The starting design is a nanobody that sits across surface loops of its target, a RidA family protein from Chloroflexota.

Target: MDKLRKEYPDIAPTGPTHVRAVRYGDLMFMSGVTALGTSAYGKSIVEQAGAALSKIKNILGKENASMDDIVKLTTYVTNVEDYREFEEQINNVWAEAFNGEYPANSLIGVAALAHEGLSIEIEAIVGF

Starting binder: EVQLVESGGGLVQAGGSLRLSCVASGITSGLITMAWYRQPPGNERDWVATIKGDKIYYADSVKGRFTVSRDNAKNTLYLQMNSLEPEDTATYYCWDYFRNIWGQGTLVTVSS

This is the structural model for those sequences.
């Protein structure tokens, strides 16, 4: 089985030592996606979640797939209390993105993300 | 503090050429992953090209007409634009991925 390395430089460019996604057989493993390079950067966790999920949706569209093909998300936040405070709005962002059929998800608090203005990073495993 | 400054924009007739520069100040480690974007009047910002290490990616609409190059000794990213069309009219921005900074933009107007 070959590893297919994928870039989507119009949607979410990457640094020099990783790629946006690797497809291996029926699974695709996406690098964590953030609001970097969007108007949501430095704004609320709700806006950043929307931007990250929108990028993931657009990437899946290039693969002739949809958000329904996501099997697992891992969601990293810099402040779990902010997540809980805005949980209703974040749930609405998820509901819009997934239309009632949700992937597995882990929510994890971290000390920081790679860029100071980031509040949330979402990585996805996609099944074809 | 790192800043990006674009230059080289102006008014040009269709079929003409322009070379844009993006000079980075306050950088000691070079330009690693950089991109050009453009914003046509009244429209959203569109991706033009990305340089990542030795690889360069272009939007389909500019492929074969635009060329990106980088001079790390001068901390400068270039966009050579040939065979310009009226649809290329936009404000052009450079973006530094690693530092998440945008330049102020330089206006390119292509008249028919």
């Amino acid at each position: 089985m070959d590893k297919l390395r994928k870039e989507y430089p119009d949607i979410a460019p990457t640094g020099p030592t990783h790629v946006r996604a690797v497809r291996y057989g029926d699974l695709m493993f996406m690098s964590g996606v953030t609001a970097l390079g969007t108007s949501a950067y430095g704004k609320s966790i709700v806006e950043q979640a929307g931007a990250a999920l929108s990028k993931i949706k657009n990437i899946l569209g290039k693969e002739n797939a949809s958000m329904d093909d996501i099997v697992k998300l891992t969601t990293y936040v810099t402040n779990v209390e902010d997540y809980r405070e805005f949980e209703e709005q974040i749930n609405n962002v998820w509901a819009e993105a997934f239309n009632g059929e949700y992937p597995a998800n882990s929510l994890i608090g971290v000390a920081a993300l790679a860029h100071e203005g980031l509040s949330i990073e979402i990585e996805a495993i996609v099944g074809f | 503090e790192v800043q990006l400054v674009e230059s080289g924009g102006g008014l040009v007739q269709a079929g003409g050429s322009l070379r844009l520069s993006c000079v980075a100040s306050g950088i000691t480690s070079g330009l690693i992953t950089m991109a050009w974007y453009r914003q046509p009047p009244g429209n959203e910002r569109d991706w033009v090209a990305t340089i990542k290490g030795d690889k360069i990616y272009y939007a389909d609409s500019v492929k074969g007409r635009f060329t990106v190059s980088r001079d790390n000794a001068k901390n400068t990213l270039y966009l050579q634009m040939n065979s310009l069309e009226p649809e290329d009219t936009a404000t052009y921005y450079c973006w530094d991925y690693f530092r998440n900074i945008w330049g102020q933009g330089t206006l390119v107007t292509v008249s028919s």

Numbering is sequential along each chain, with no antibody scheme applied. The binder's CDR1 meets the target's Pro16, CDR2 covers Glu7, Pro9 and the stretch from Thr14 to His18, and CDR3 reaches Pro13, Leu36, Gly37, Tyr41 and His115. All structures and binding effects here are computed, not measured. Each candidate changes the template, meaning the best binder so far, and is compared with it.

## Candidate 1: I32L+Y57N

Ile32 rests against the target's Pro16, and Tyr57 against its Pro9. Computed binding holds steady, and the template stays. Leucine and asparagine keep the same partners, so both sites seem to allow some variation.

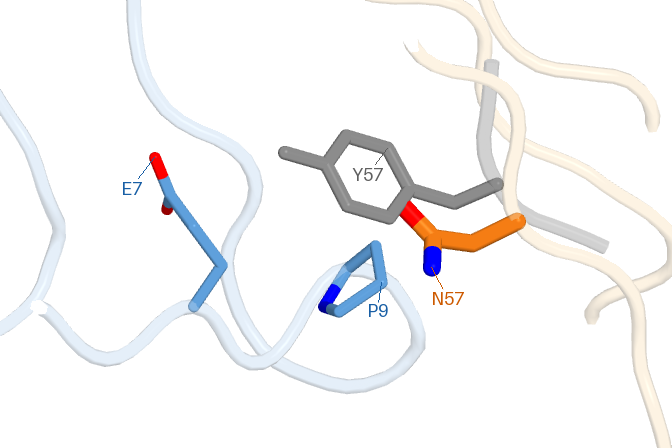
Y57N near Glu7 and Pro9, with the old side chain gray, the new one orange and target residues blue. These views use one predicted model apiece and draw its polar contacts as dashes; a bond that most other predictions lack is treated as absent in the text.

## Candidate 2: K52A+Y97I

Lys52 forms a salt bridge with the target's Glu7 and hydrogen bonds to Thr14 and the backbone of Gly15 and His18. Tyr97 lies across Pro13, Thr14, Gly15 and Leu36. The pair scores about level with the template, which stays. Ala52 touches only Gly15 and Ile97 only Pro13, but the binder's Lys55 takes over the bonds to Glu7 and His18, probably cushioning the loss.

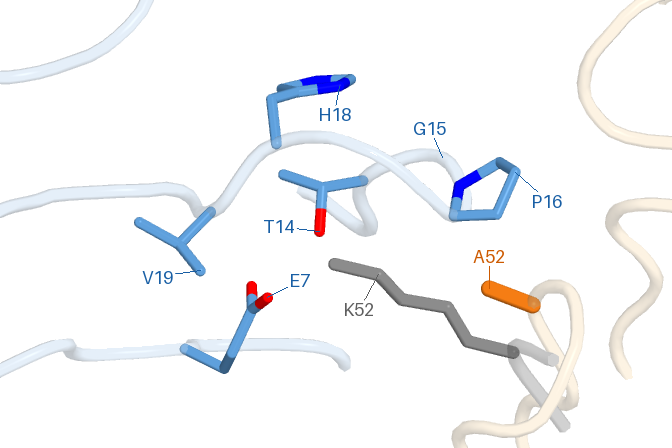
K52A beside the target's Glu7, Thr14, Gly15 and His18.

## Candidate 3: Y97V

Valine replaces the tyrosine spanning the target's Pro13 to Gly15 and Leu36. This is predicted to boost binding and becomes the template. Val97 touches only Pro13, while the binder's Phe98 gains Pro16 and its Asn100 trades contact with Tyr41 for His115. Removing the ring may let CDR3 settle more comfortably.

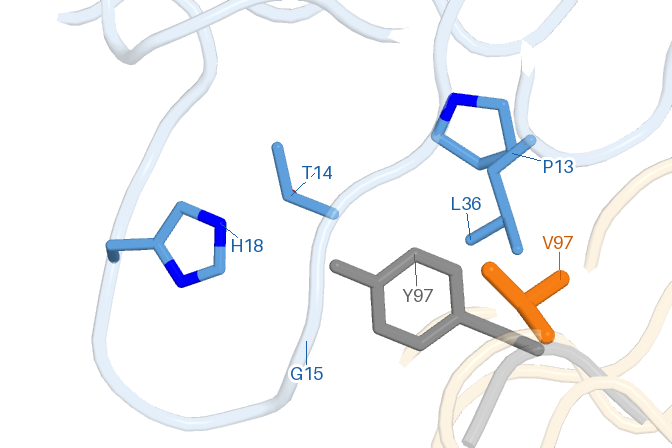
Y97V among the target's Pro13, Thr14, Gly15 and Leu36.

## Candidate 4: F98L+N100S

Phe98 leans on the target's Pro16 and hydrogen-bonds through its backbone to His115, while Asn100 meets Leu36 and His115. Computed binding goes down. Both smaller replacements keep those partners, so the contacts don't explain the drop.

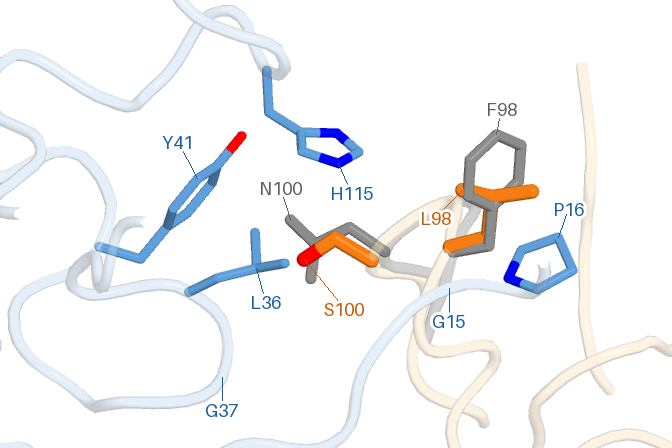
N100S and F98L near the target's Pro16, Leu36 and His115.

## Candidate 5: K52R+N100L

Lys52 links the target's Glu7 to the loop around Gly15, and Asn100 lies against Leu36 and His115. The calculation strongly disfavors the pair and finds no reliable binding arrangement. Arginine keeps the charge with a broader tip, while leucine removes a polar amide; either could be responsible.

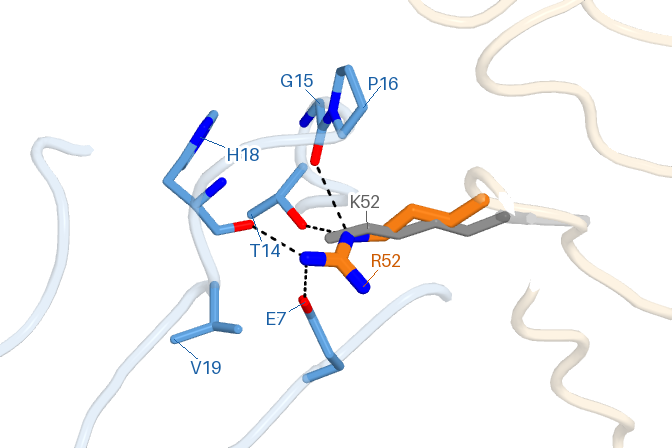
K52R beside the target's Glu7, Thr14 and His18.

## Candidate 6: I32L+Y57F+N100L

The old residues touch the target's Pro16, Pro9, and Leu36 with His115, respectively. This candidate scores far below the template, and its placement is uncertain. I32L was tolerated in an earlier pair and Y57F removes only a hydroxyl, so suspicion falls on N100L.

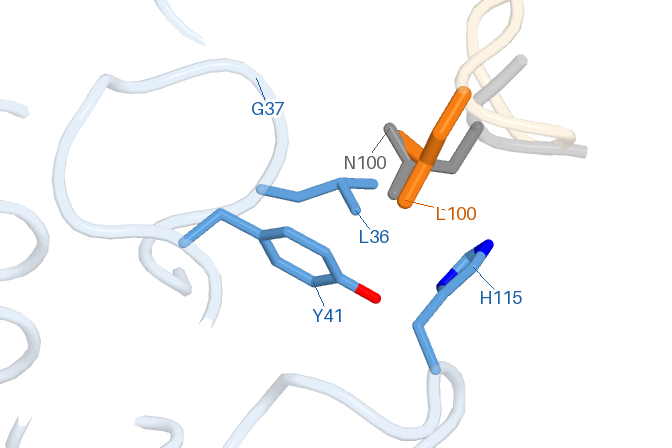
N100L near the target's Leu36, Tyr41 and His115.

## Candidate 7: T33Q+Y57F+R99H

Thr33 hydrogen-bonds to the backbone of the target's Thr14, Tyr57 covers Pro9, and Arg99 grazes His115. The trio is expected to reduce affinity. Gln33 adds a bond to the Gly15 backbone and Phe57 reaches Glu7, but the binder's Phe98 loses Pro16 and its Asn100 loses His115. Those losses may outweigh the gains.

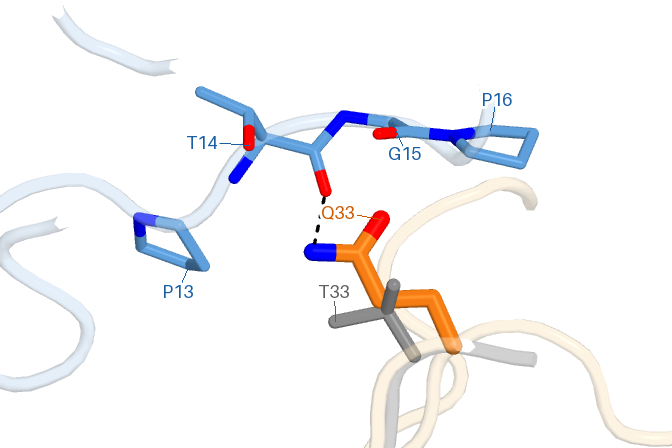
T33Q beside the target's Thr14 and Gly15.

## Candidate 8: T33Y+K52L+W95S

Thr33 and Lys52 both bond to the target's loop at Thr14, and Trp95 spans Pro13, Leu36 and Gly37. Computed binding falls sharply, with no dependable model of the complex. Added bulk, a lost charge and a missing ring are all plausible causes.

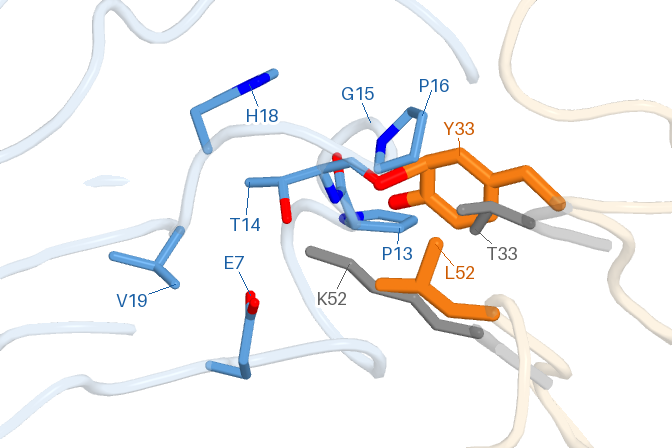
K52L and T33Y near the target's Glu7 and Pro13 to Pro16.

## Candidate 9: I32V+R99Y+N100L

Ile32 touches the target's Pro16, Arg99 brushes His115, and Asn100 meets Leu36 and His115. These changes are predicted to diminish binding greatly. Once again a candidate carrying Leu100 cannot be placed with confidence, which implicates that residue without isolating it.

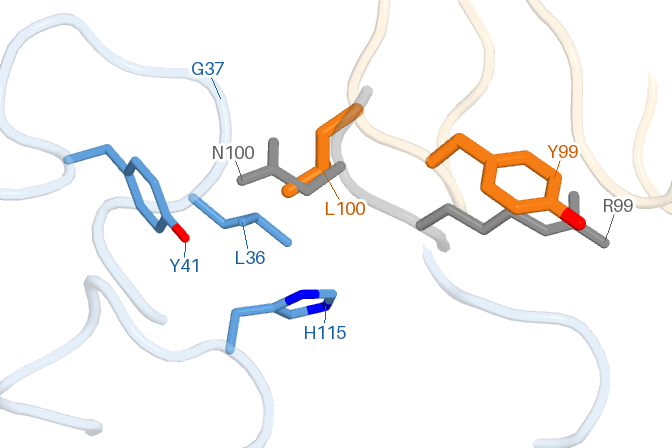
N100L and R99Y near the target's Leu36 and His115.

## Candidate 10: T33V+Y57W

Thr33 bonds to the backbone of the target's Thr14, and Tyr57 sits on Pro9. The calculation favors the pair, and both changes enter the template. Val33 gives up the hydrogen bond to nestle against Gly15 and Pro16, while Trp57 covers Glu7 as well as Pro9. Nonpolar surfaces suit proline rings, which may explain the gain, though neither change can claim it alone.

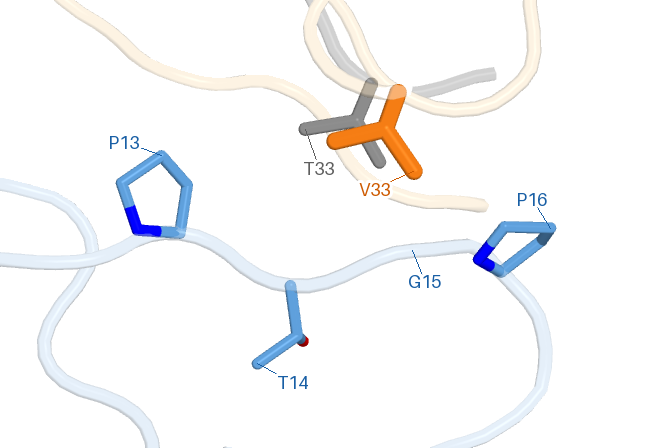
T33V beside the target's Thr14, Gly15 and Pro16.

## Candidate 11: V33P+W57F

Val33 contacts the target's Gly15 and Pro16, and Trp57 its Glu7 and Pro9. The candidate scores below the template. Both replacements keep their partners, but the binder's Asn100 loses a hydrogen bond it makes to Tyr41 in the template. A stiffer CDR1 or a smaller ring may subtly shift the fit.

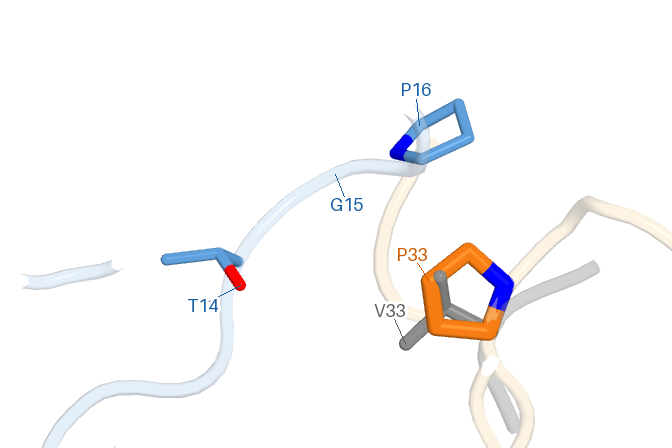
V33P near the target's Gly15 and Pro16.

## Candidate 12: R99E+N100K

Arg99 skims the target's His115, while Asn100 touches Leu36 and His115 and bonds to Tyr41. Predicted affinity drops steeply, and no trustworthy arrangement emerges. A long, charged lysine may fit poorly beside Leu36, though the charge reversal at 99 could also matter.

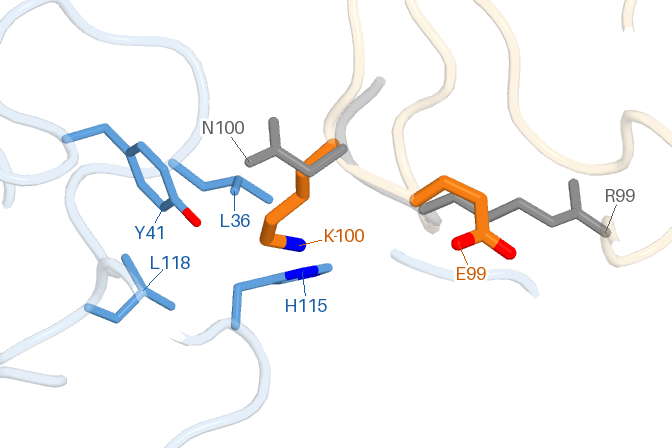
N100K and R99E laid onto the template's pose, near the target's Leu36, Tyr41 and His115.

## Candidate 13: I32L+V33G

Both old residues touch the target's Pro16, and Val33 also meets Gly15. The pair is disfavored by the calculation. Leu32 keeps its contact but Gly33 makes no lasting one, suggesting that position 33 needs a side chain against this loop.

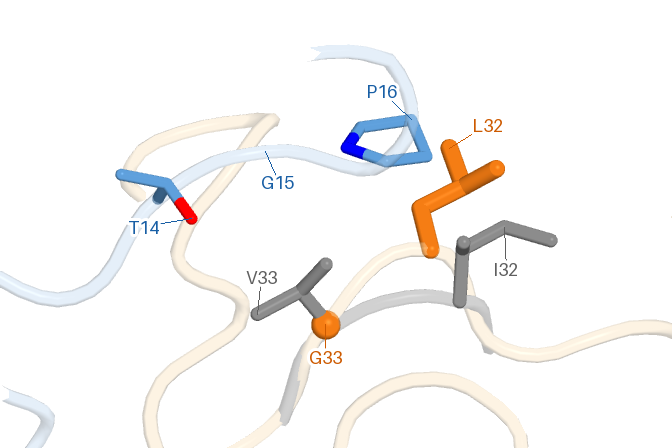
V33G and I32L beside the target's Gly15 and Pro16.

## Candidate 14: K52A

Alanine alone replaces the lysine that bonds to the target's Glu7, Thr14, Gly15 and His18. Computed binding goes down a long way. Ala52 only brushes Thr14, and the binder's Asn100 loses Tyr41 and His115. Unlike in candidate 2, Lys55 does not step in, which probably explains the different outcome.

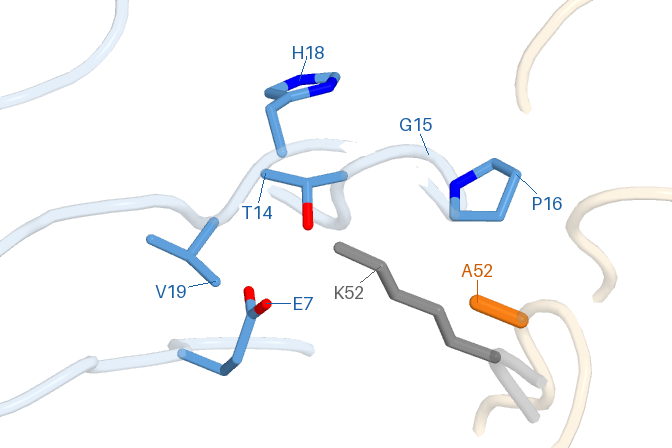
K52A near the target's Glu7, Thr14, Gly15 and His18.

## Candidate 15: I32L+K52M

Ile32 and Lys52 both touch the target's Pro16, with the lysine also bonding to Glu7 and the neighboring loop. This is expected to reduce affinity. Met52 only rests against Thr14, and Leu32 slips out of steady contact. Methionine has much of lysine's length, so the missing charged tip is the likely problem.

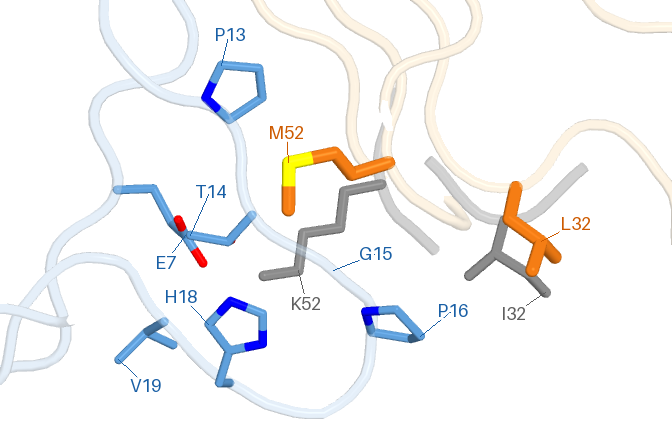
K52M and I32L near the target's Glu7, Thr14 and Pro16.

## Candidate 16: K52I

A branched hydrocarbon replaces the lysine paired with the target's Glu7. The change is predicted to diminish binding. Ile52 makes only glancing contacts with Glu7 and Pro13 to Gly15, and the binder's Phe98 loses Pro16. Nonpolar bulk apparently cannot replace the salt bridge and hydrogen bonds.

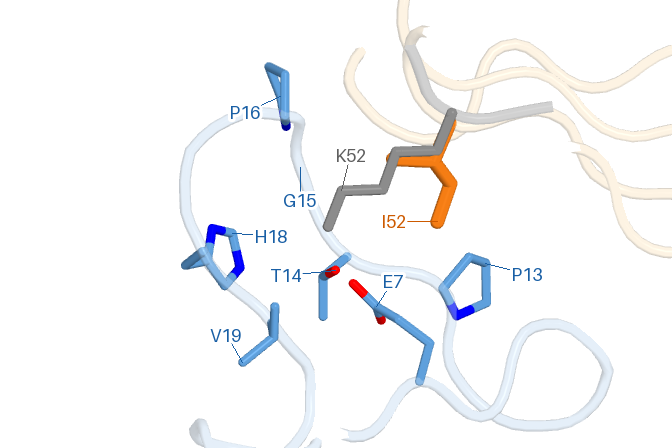
K52I among the target's Glu7, Pro13, Thr14 and Gly15.

## Candidate 17: I32L+F98I+R99M

Ile32 and Phe98 both lie against the target's Pro16, while Arg99 grazes His115. The trio scores above the template, and all three changes are carried forward. Leu32 and Ile98 keep Pro16, Met99 remains marginal, and the backbone of Ile98 bonds to His115, as Phe98 did in earlier designs. The fit around Pro16 may be better, but the contacts change too little to say.

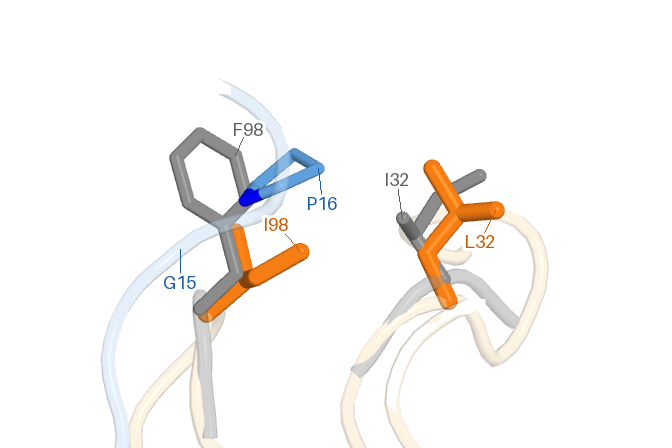
F98I and I32L beside the target's Gly15 and Pro16.

## Candidate 18: K52V+I98N

Lys52 holds the target's Glu7 and the loop from Thr14 to His18, while Ile98 meets Pro16 and His115. The calculation heavily disfavors the pair. Val52 touches Gly15 and Pro16 without any polar bonds, and Asn98 keeps its backbone bond to His115 but loses Pro16. Both losses probably contribute.

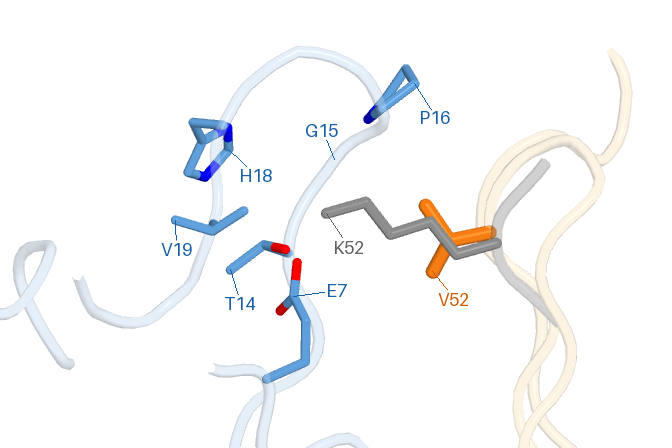
K52V near the target's Glu7, Gly15, Pro16 and His18.

## The resulting design

Candidate 17 is the best overall. It carries I32L+T33V+Y57W+Y97V+F98I+R99M and scores far above the starting design, with a confidently predicted interface.

Final binder: EVQLVESGGGLVQAGGSLRLSCVASGITSGLLVMAWYRQPPGNERDWVATIKGDKIWYADSVKGRFTVSRDNAKNTLYLQMNSLEPEDTATYYCWDVIMNIWGQGTLVTVSS

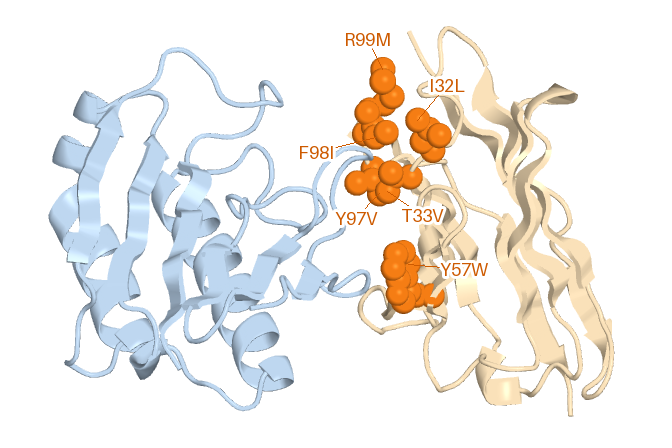
The whole final complex, with the target pale blue, the binder pale orange and side chains that differ from the start as orange spheres.

## What this target wants

The predictions favor a lysine at binder position 52, pairing with the target's Glu7 and bonding to Thr14, Gly15 and His18. Around it, they favor nonpolar side chains against the target's proline-rich loop: Trp57 with Trp47 and Thr50 at Pro9, Trp95 and a compact Val97 at Pro13, Val33 at Gly15, and Leu32 and Ile98 at Pro16. Asn100 is the preferred partner for Leu36 and His115, while position 99 makes little direct contact.

The clearest things to avoid, by these calculations, are a nonpolar residue at 52 with no other lysine taking over, and a bulky tyrosine at 97. Leucine or lysine at 100 and glycine or proline at 33 also look unfavorable, although each appears only alongside other changes.